The binder covers a largely hydrophobic surface of a STAS/SEC14 domain-containing protein from Hymenobacter, formed by helices, strands and proline-rich loops.

Target sequence: MMLRDIPTILMQYDAAAALVRAAWRRGCPLAEFVPSLTRLVAFSCRHPVRYWLMNIDQLPPMGPVEQAWIMESWFPAMAATSVQHLALVLPPDLHNHMVATAPIFNPPTAMTFELHFFPDDATAFDWLLEHDPRRRELWQEWEAELARLHRDAPDCADAYG

Starting minibinder, 71 residues: GYEELLKLAEEIAEKSDDPDLLNLIYFLIYFYKFLVNLAEENGGNEEIAEYAEKVYQVTKDFMKEILEELN

Structure prediction before any mutation:
């Protein structure tokens, strides 16, 4: 289901797939980053979530406040959730450069989650849900919500006046 | 260690204003720091410490490659 209670984040949750899929909405201000992601992590603690997909395209440049929050709050919080697979989608040129110089290693069994980087949402989605019977339905649900937002509310900066 | 990675990040930040690159670099540095802290919290767990070292080396190599391209 598409969740709309965090207006800065396009958010999908499916209990049967145990999936959270999130993307930062274009034009949303940096000041909303910590409050929005705090709510997203809190949701991921209160609901069955095994797969966490975040597309970081459209994120504004992070400052010291956001950086400190990631180190001191986000990483420990994610390690305390039920999340097992964390997929981060990067811009393709950045992903290709990183993989060519630094292949990703499997974490030890003492770690609660795997972190992997992908060049697009489709590749990340395949890694998370390759054998899930809801994969196509969930993909179509997200695409329909993108189309709706492009018609009705394309950017955070497009506030109703 | 951690301080060395932060120094490299500052050098990259002086030569690049690409927000995706800078966001990723700091995320990787903080992932390394988190893993170091996690290993310590788990009694100096050798498997976690070894993984942290791999993430450190991957992050360092990536940033050095970036610096070569920026120079």
């Amino acid at each position: 289901m598409m969740l709309r209670d965090i207006p800065t984040i396009l958010m999908q949750y499916d209990a049967a797939a145990a999936l959270v899929r999130a993307a930062w909405r274009r034009g949303c201000p940096l000041a909303e980053f910590v409050p929005s992601l705090t709510r997203l992590v809190a949701f991921s603690c209160r609901h069955p979530v095994r797969y966490w997909l975040m597309n970081i395209d459209q994120l504004p440049p992070m400052g010291p406040v956001e950086q400190a929050w990631i180190m001191e709050s986000w990483f420990p919080a994610m390690a305390a959730t039920s999340v097992q697979h964390l997929a981060l989608v990067l811009p393709p040129d950045l992903h290709n450069h990183m993989v060519a110089t630094a292949p990703i290693f499997n974490p030890p069994t003492a770690m609660t989650f795997e972190l992997h980087f992908f060049p697009d949402d489709a590749t990340a989605f395949d890694w998370l849900l390759e054998h899930d019977p809801r994969r196509r339905e969930l993909w179509q649900e997200w695409e329909a919500e993108l189309a709706r937002l492009h018609r009705d509310a394309p950017d955070c900066a497009d506030a109703y006046g | 260690g951690y301080e060395e990675l932060l120094k490299l990040a500052e050098e990259i930040a002086e030569k690049s204003d690409d927000p995706d690159l800078l966001n990723l670099i700091y995320f990787l540095i903080y992932f390394y720091k988190f893993l170091v802290n996690l290993a310590e919290e788990n009694g100096g767990n050798e498997e976690i410490a070894e993984y942290a070292e791999k993430v450190y080396q991957v992050t360092k190599d990536f940033m050095k490659e970036i610096l070569e391209e920026l120079n």

The binder meets this surface with its second and third helices. None of the designs has been made or assayed, so all structures and binding effects are computed. Each mutant is built on the best design so far and compared with it.

## Mutant 1: F34W

F34W is predicted to improve binding and is carried forward. On helix 2, the phenylalanine contacts target F75, P76 and A79. The larger tryptophan keeps these and reaches target M111 and F113, extra nonpolar coverage that may help in this background.

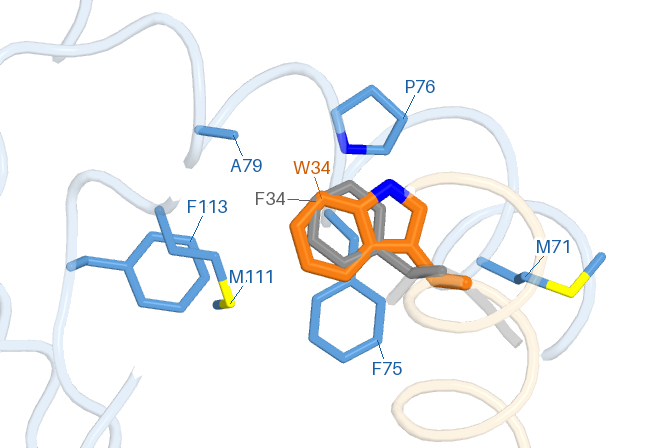
F34W, with the old side chain gray, the new one orange and target residues, including F75, M111 and F113, blue. Each close-up shows one of several predicted models, with close polar atoms joined by dashes; some don't hold up in repeat predictions, and the text doesn't count them.

## Mutant 2: F27V and F62Y

With F27V and F62Y, computed binding goes down. Binder F27 lies against target I70, W74, F75, L88, L115 and F117, a hydrophobic cluster that valine only grazes. On helix 3, tyrosine keeps the phenylalanine's contacts with target H97 and M98, so F27V is the likelier cause, though it is not isolated.

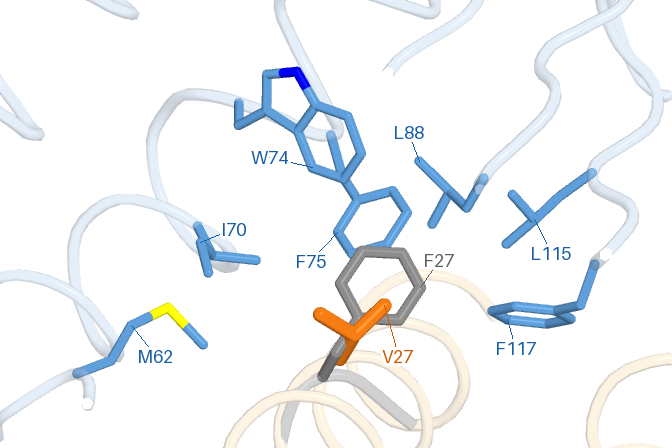
F27V among target I70, W74, F75, L88 and F117.

## Mutant 3: L24S and F62W

The L24S, F62W mutant is predicted to bind far worse. Leucine on helix 2 rests against target L90, L94, M98 and F117, whereas the small, polar serine hardly reaches the surface. Tryptophan keeps target H97 and trades M98 for L94. Lost hydrophobic packing is a plausible cause, but either mutation may contribute.

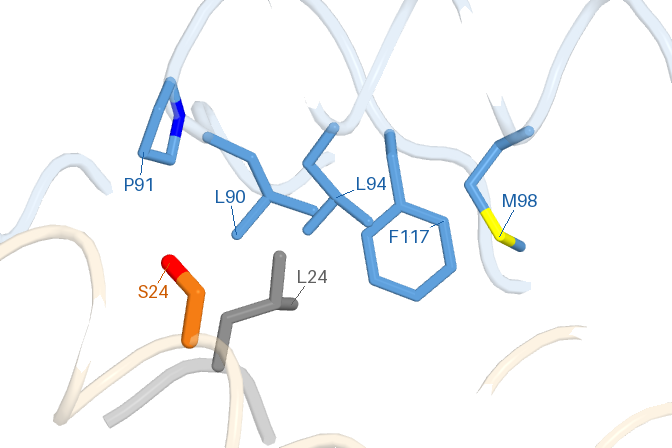
L24S with target L90, P91, L94, M98 and F117.

## Mutant 4: Y51L and F62V

Together, Y51L and F62V are computed to be strongly unfavorable. Both remove rings from helix 3: Y51 lies along target F105 to P108 and M111, and F62 meets target H97 and M98. The mutant cannot be placed reliably on the target, so its contacts are unknown.

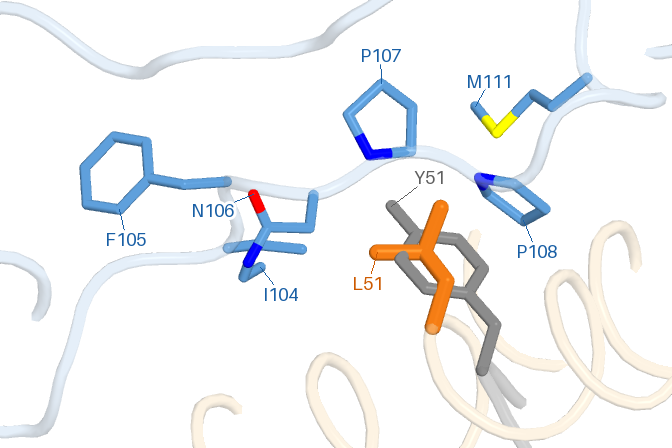
Y51L beside target I104 to P108 and M111.

## Mutant 5: I48L and F62H

Computed binding goes up with I48L and F62H, and both are kept. On helix 3, leucine retains the contact with target A110 and adds M111. Histidine gives up target M98 but hydrogen-bonds to H97 and touches A100 and T101. The gain could come from either the wider packing or the polar bond.

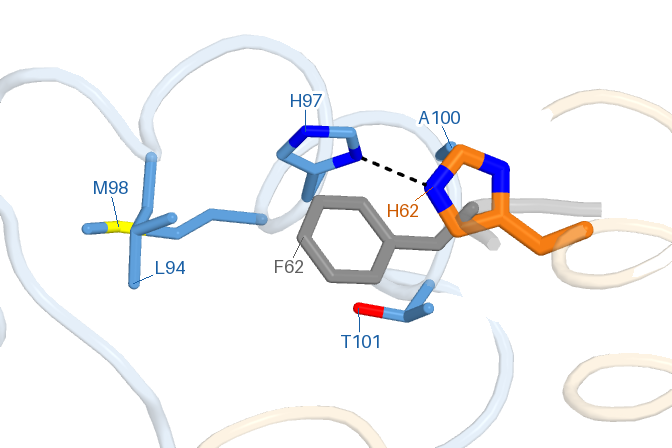
F62H with target H97, M98, A100 and T101.

## Mutant 6: D61K

D61K leaves computed binding about the same and is not kept. Neither side chain at this helix 3 position contacts the target steadily, which may be why the charge reversal is tolerated here.

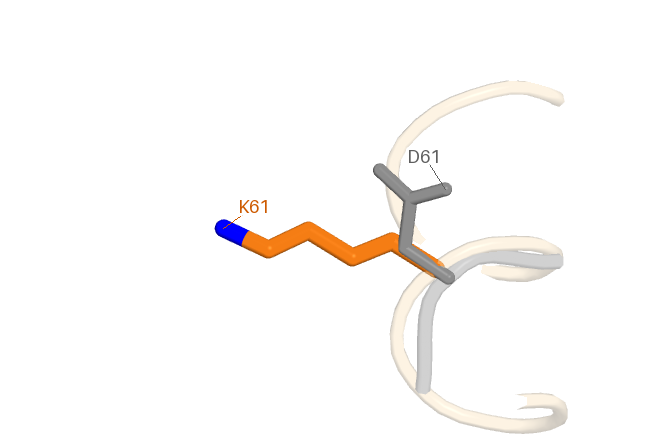
D61K, with no target residue close enough to draw.

## Mutant 7: W34F

The reversion W34F is computed to be roughly neutral, and tryptophan stays. Phenylalanine still meets target F75, P76 and A79 but loses M111 and F113. The extra reach of tryptophan thus appears dispensable in this background.

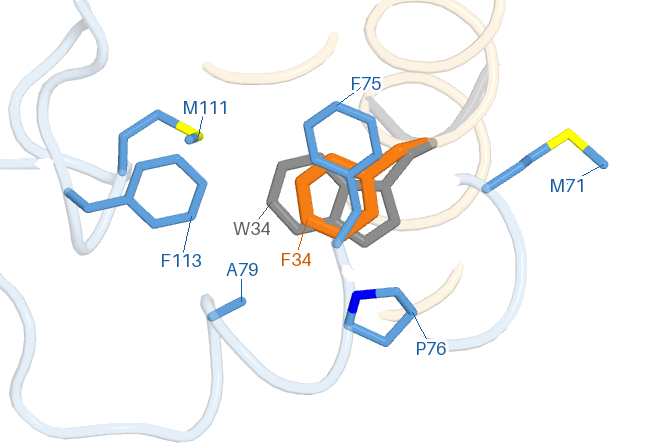
W34F with target F75, P76, A79, M111 and F113.

## Mutant 8: D61K and E65S

D61K with E65S is predicted to impair binding severely. Neither helix 3 position holds a steady target contact before or after. Elsewhere, binder L21 shifts from target H97 to L94, but the contacts do not explain so large a loss.

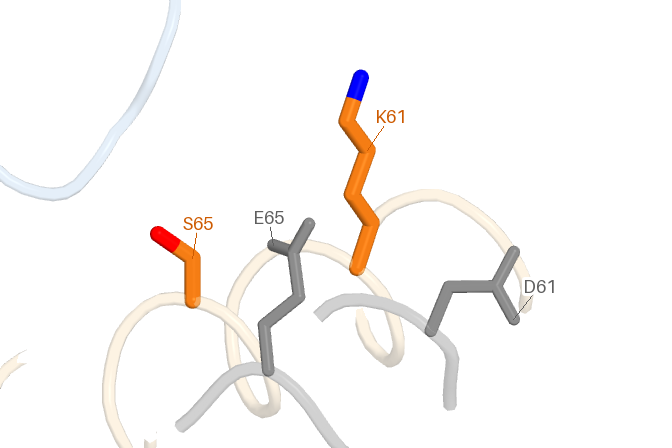
D61K and E65S, with no target residue close enough to draw.

## Mutant 9: Y30Q and E65S

The Y30Q, E65S mutant is predicted to bind better and becomes the best design so far. Glutamine on helix 2 touches target Q67 and M71, as tyrosine does, and binder position 65 still lacks a steady partner. Binder D20 loses its proximity to the like-charged target D93 and gains contacts with target D57 and L90, while binder L22 meets target P61. These indirect shifts may matter, but neither mutation can be credited alone.

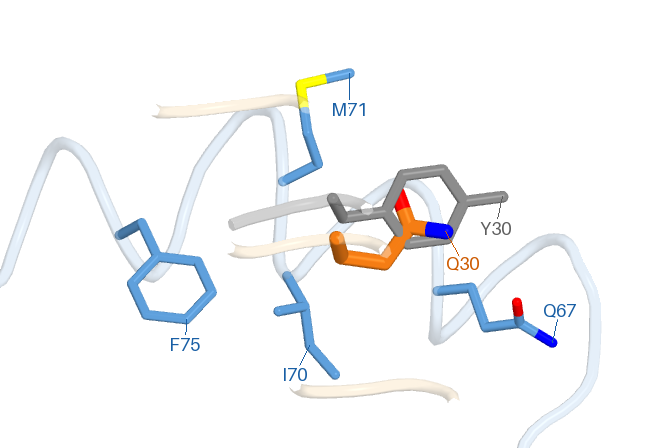
Y30Q with target Q67, I70, M71 and F75.

## Mutant 10: N23F and I66N

N23F and I66N send computed binding sharply down. On helix 2, N23 hydrogen-bonds to the backbone of target L59, P60 and M62. Phenylalanine touches target I56, M62 and L94, but its ring cannot form those bonds. On helix 3, I66N loses the contact with target L94. The missing bonds probably matter, although the two effects are not separated.

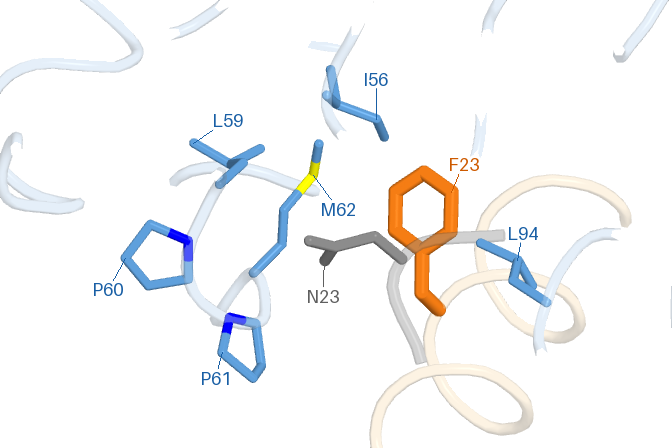
N23F with target I56, L59 to M62 and L94.

## Mutant 11: Y51L and H62I

The pair Y51L and H62I is computed to be unfavorable. Binder Y51 now hydrogen-bonds to the backbone of target I104; leucine contacts target F105, P108 and M111 but has no hydroxyl to offer. Isoleucine meets target H97 and M98, where histidine touches A100. The lost bond may contribute, as may the change at binder position 62.

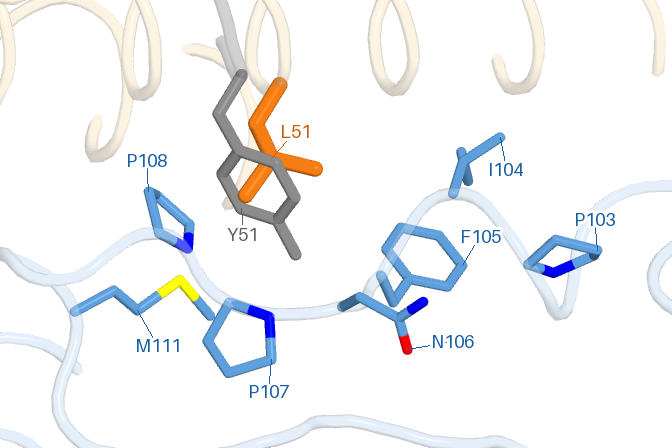
Y51L beside target P103 to P108 and M111.

## Mutant 12: Y26R

Y26R is predicted to impair binding greatly. The tyrosine on helix 2 lies against target M62 and Q67. Arginine keeps Q67 but exchanges the packing against M62 for a hydrogen bond to its backbone, apparently a poor substitute for the ring. Binder D20 and L22 also lose contacts.

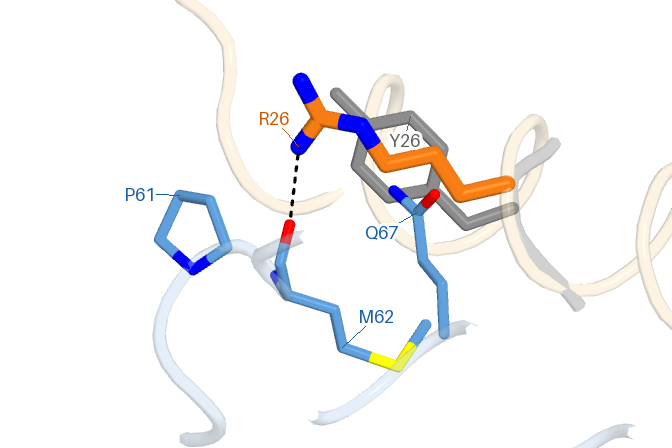
Y26R with target P61, M62 and Q67.

## Mutant 13: Q30H and H62R

With Q30H and H62R, the design is predicted to bind much worse. Histidine keeps the glutamine's contacts with target Q67 and M71, while arginine leaves target A100 and hydrogen-bonds to H97. These local contacts do not explain the drop, though binder D20 and L22 again lose partners.

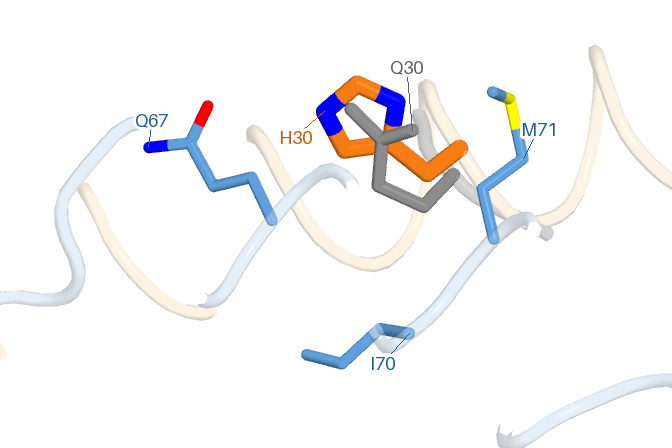
Q30H with target Q67, I70 and M71.

## Mutant 14: Y26Q

Computed binding goes down steeply with Y26Q. Glutamine retains target Q67 but loses M62, and binder D20 and L22 shed contacts too. Since arginine fares similarly, this site seems to prefer an aromatic ring to a flexible polar chain.

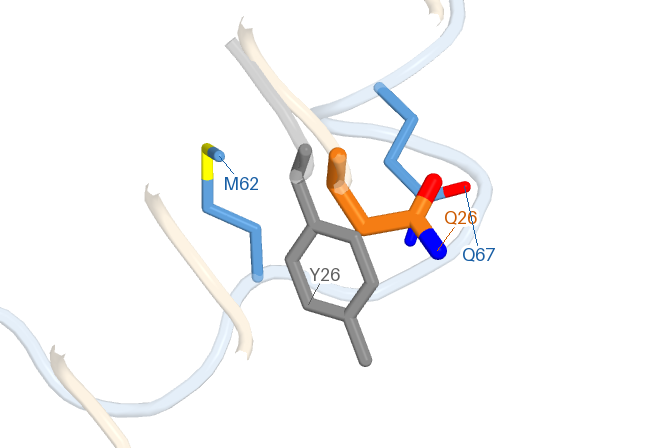
Y26Q with target M62 and Q67.

## Mutant 15: D18E

D18E is computed to be unfavorable. In the loop before helix 2, aspartate hydrogen-bonds to the backbone of target D93 despite their like charges. Glutamate, one methylene longer, makes no steady contact, suggesting that side-chain length matters here.

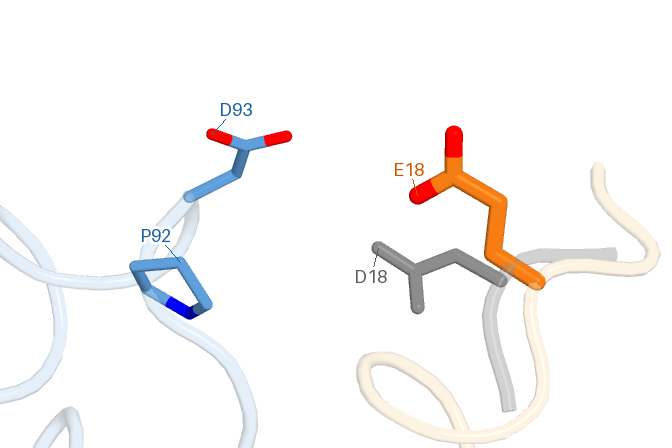
D18E with target P92 and D93.

## Mutant 16: I66L

I66L makes little difference to predicted binding and is not adopted. Leucine loses the isoleucine's contact with target L94, so this contact near the end of helix 3 seems to contribute little.

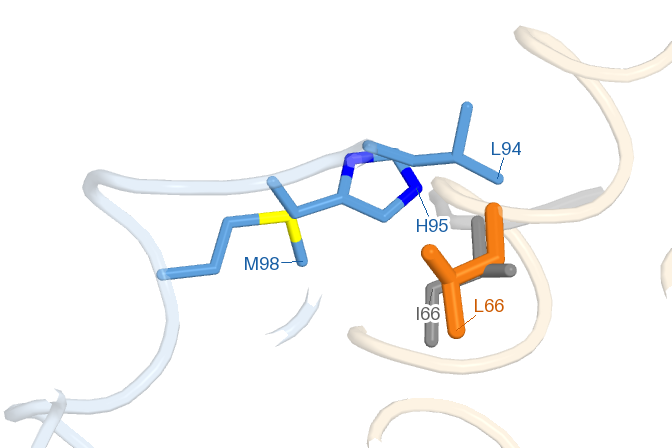
I66L with target L94, H95 and M98.

## Mutant 17: D20N and E47Q

The D20N, E47Q mutant is predicted to bind far worse. On helix 2, asparagine keeps target P91 but loses D57 and L90; on helix 3, glutamine only brushes target P108, which glutamate lies against. Both mutations remove a negative charge, but neither breaks a modelled salt bridge to the target, and the cause remains uncertain.

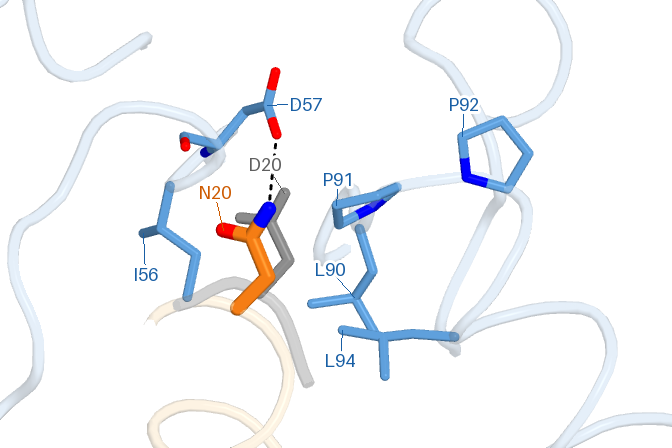
D20N with target D57, L90, P91 and L94.

## The final design

The best design overall is mutant 9, which carries Y30Q, F34W, I48L, F62H and E65S. It is predicted to bind far better than the starting design, with a confidently modelled interface.

Final sequence: GYEELLKLAEEIAEKSDDPDLLNLIYFLIQFYKWLVNLAEENGGNEELAEYAEKVYQVTKDHMKSILEELN

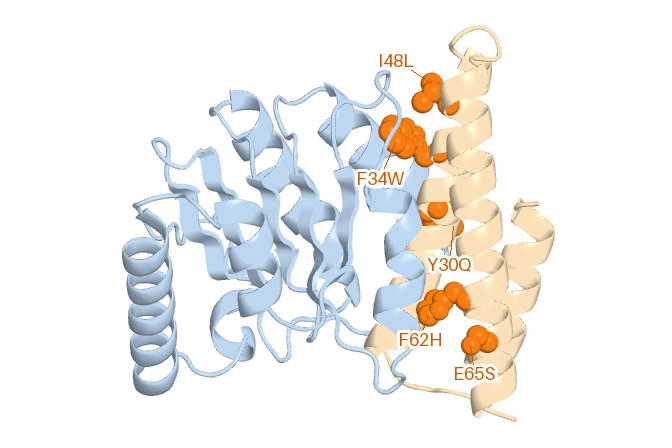
The final complex, with the target pale blue, the binder pale orange and side chains that differ from the start as orange spheres.

## What the target wants from a binder

The predictions favor a helix that fills the target's hydrophobic surface with large nonpolar side chains: binder L24 and F27, an aromatic ring at 34, and Y26 against target M62. Binder F31 shares this face but is never varied. They also favor polar groups that reach the target backbone, as binder D18, N23 and Y51 do. Single mutations support the preferences for Y26 and D18, whereas those for N23, L24, F27 and Y51 rest on paired changes.

Binder L48 with H62, and Q30 with S65, are favored as pairs, as is keeping D20 with E47. The predictions argue against shrinking the central hydrophobic residues, placing a flexible polar chain at 26, lengthening D18 or combining K61 with S65. A new hydrogen bond does not by itself ensure better computed binding, particularly when it replaces existing packing.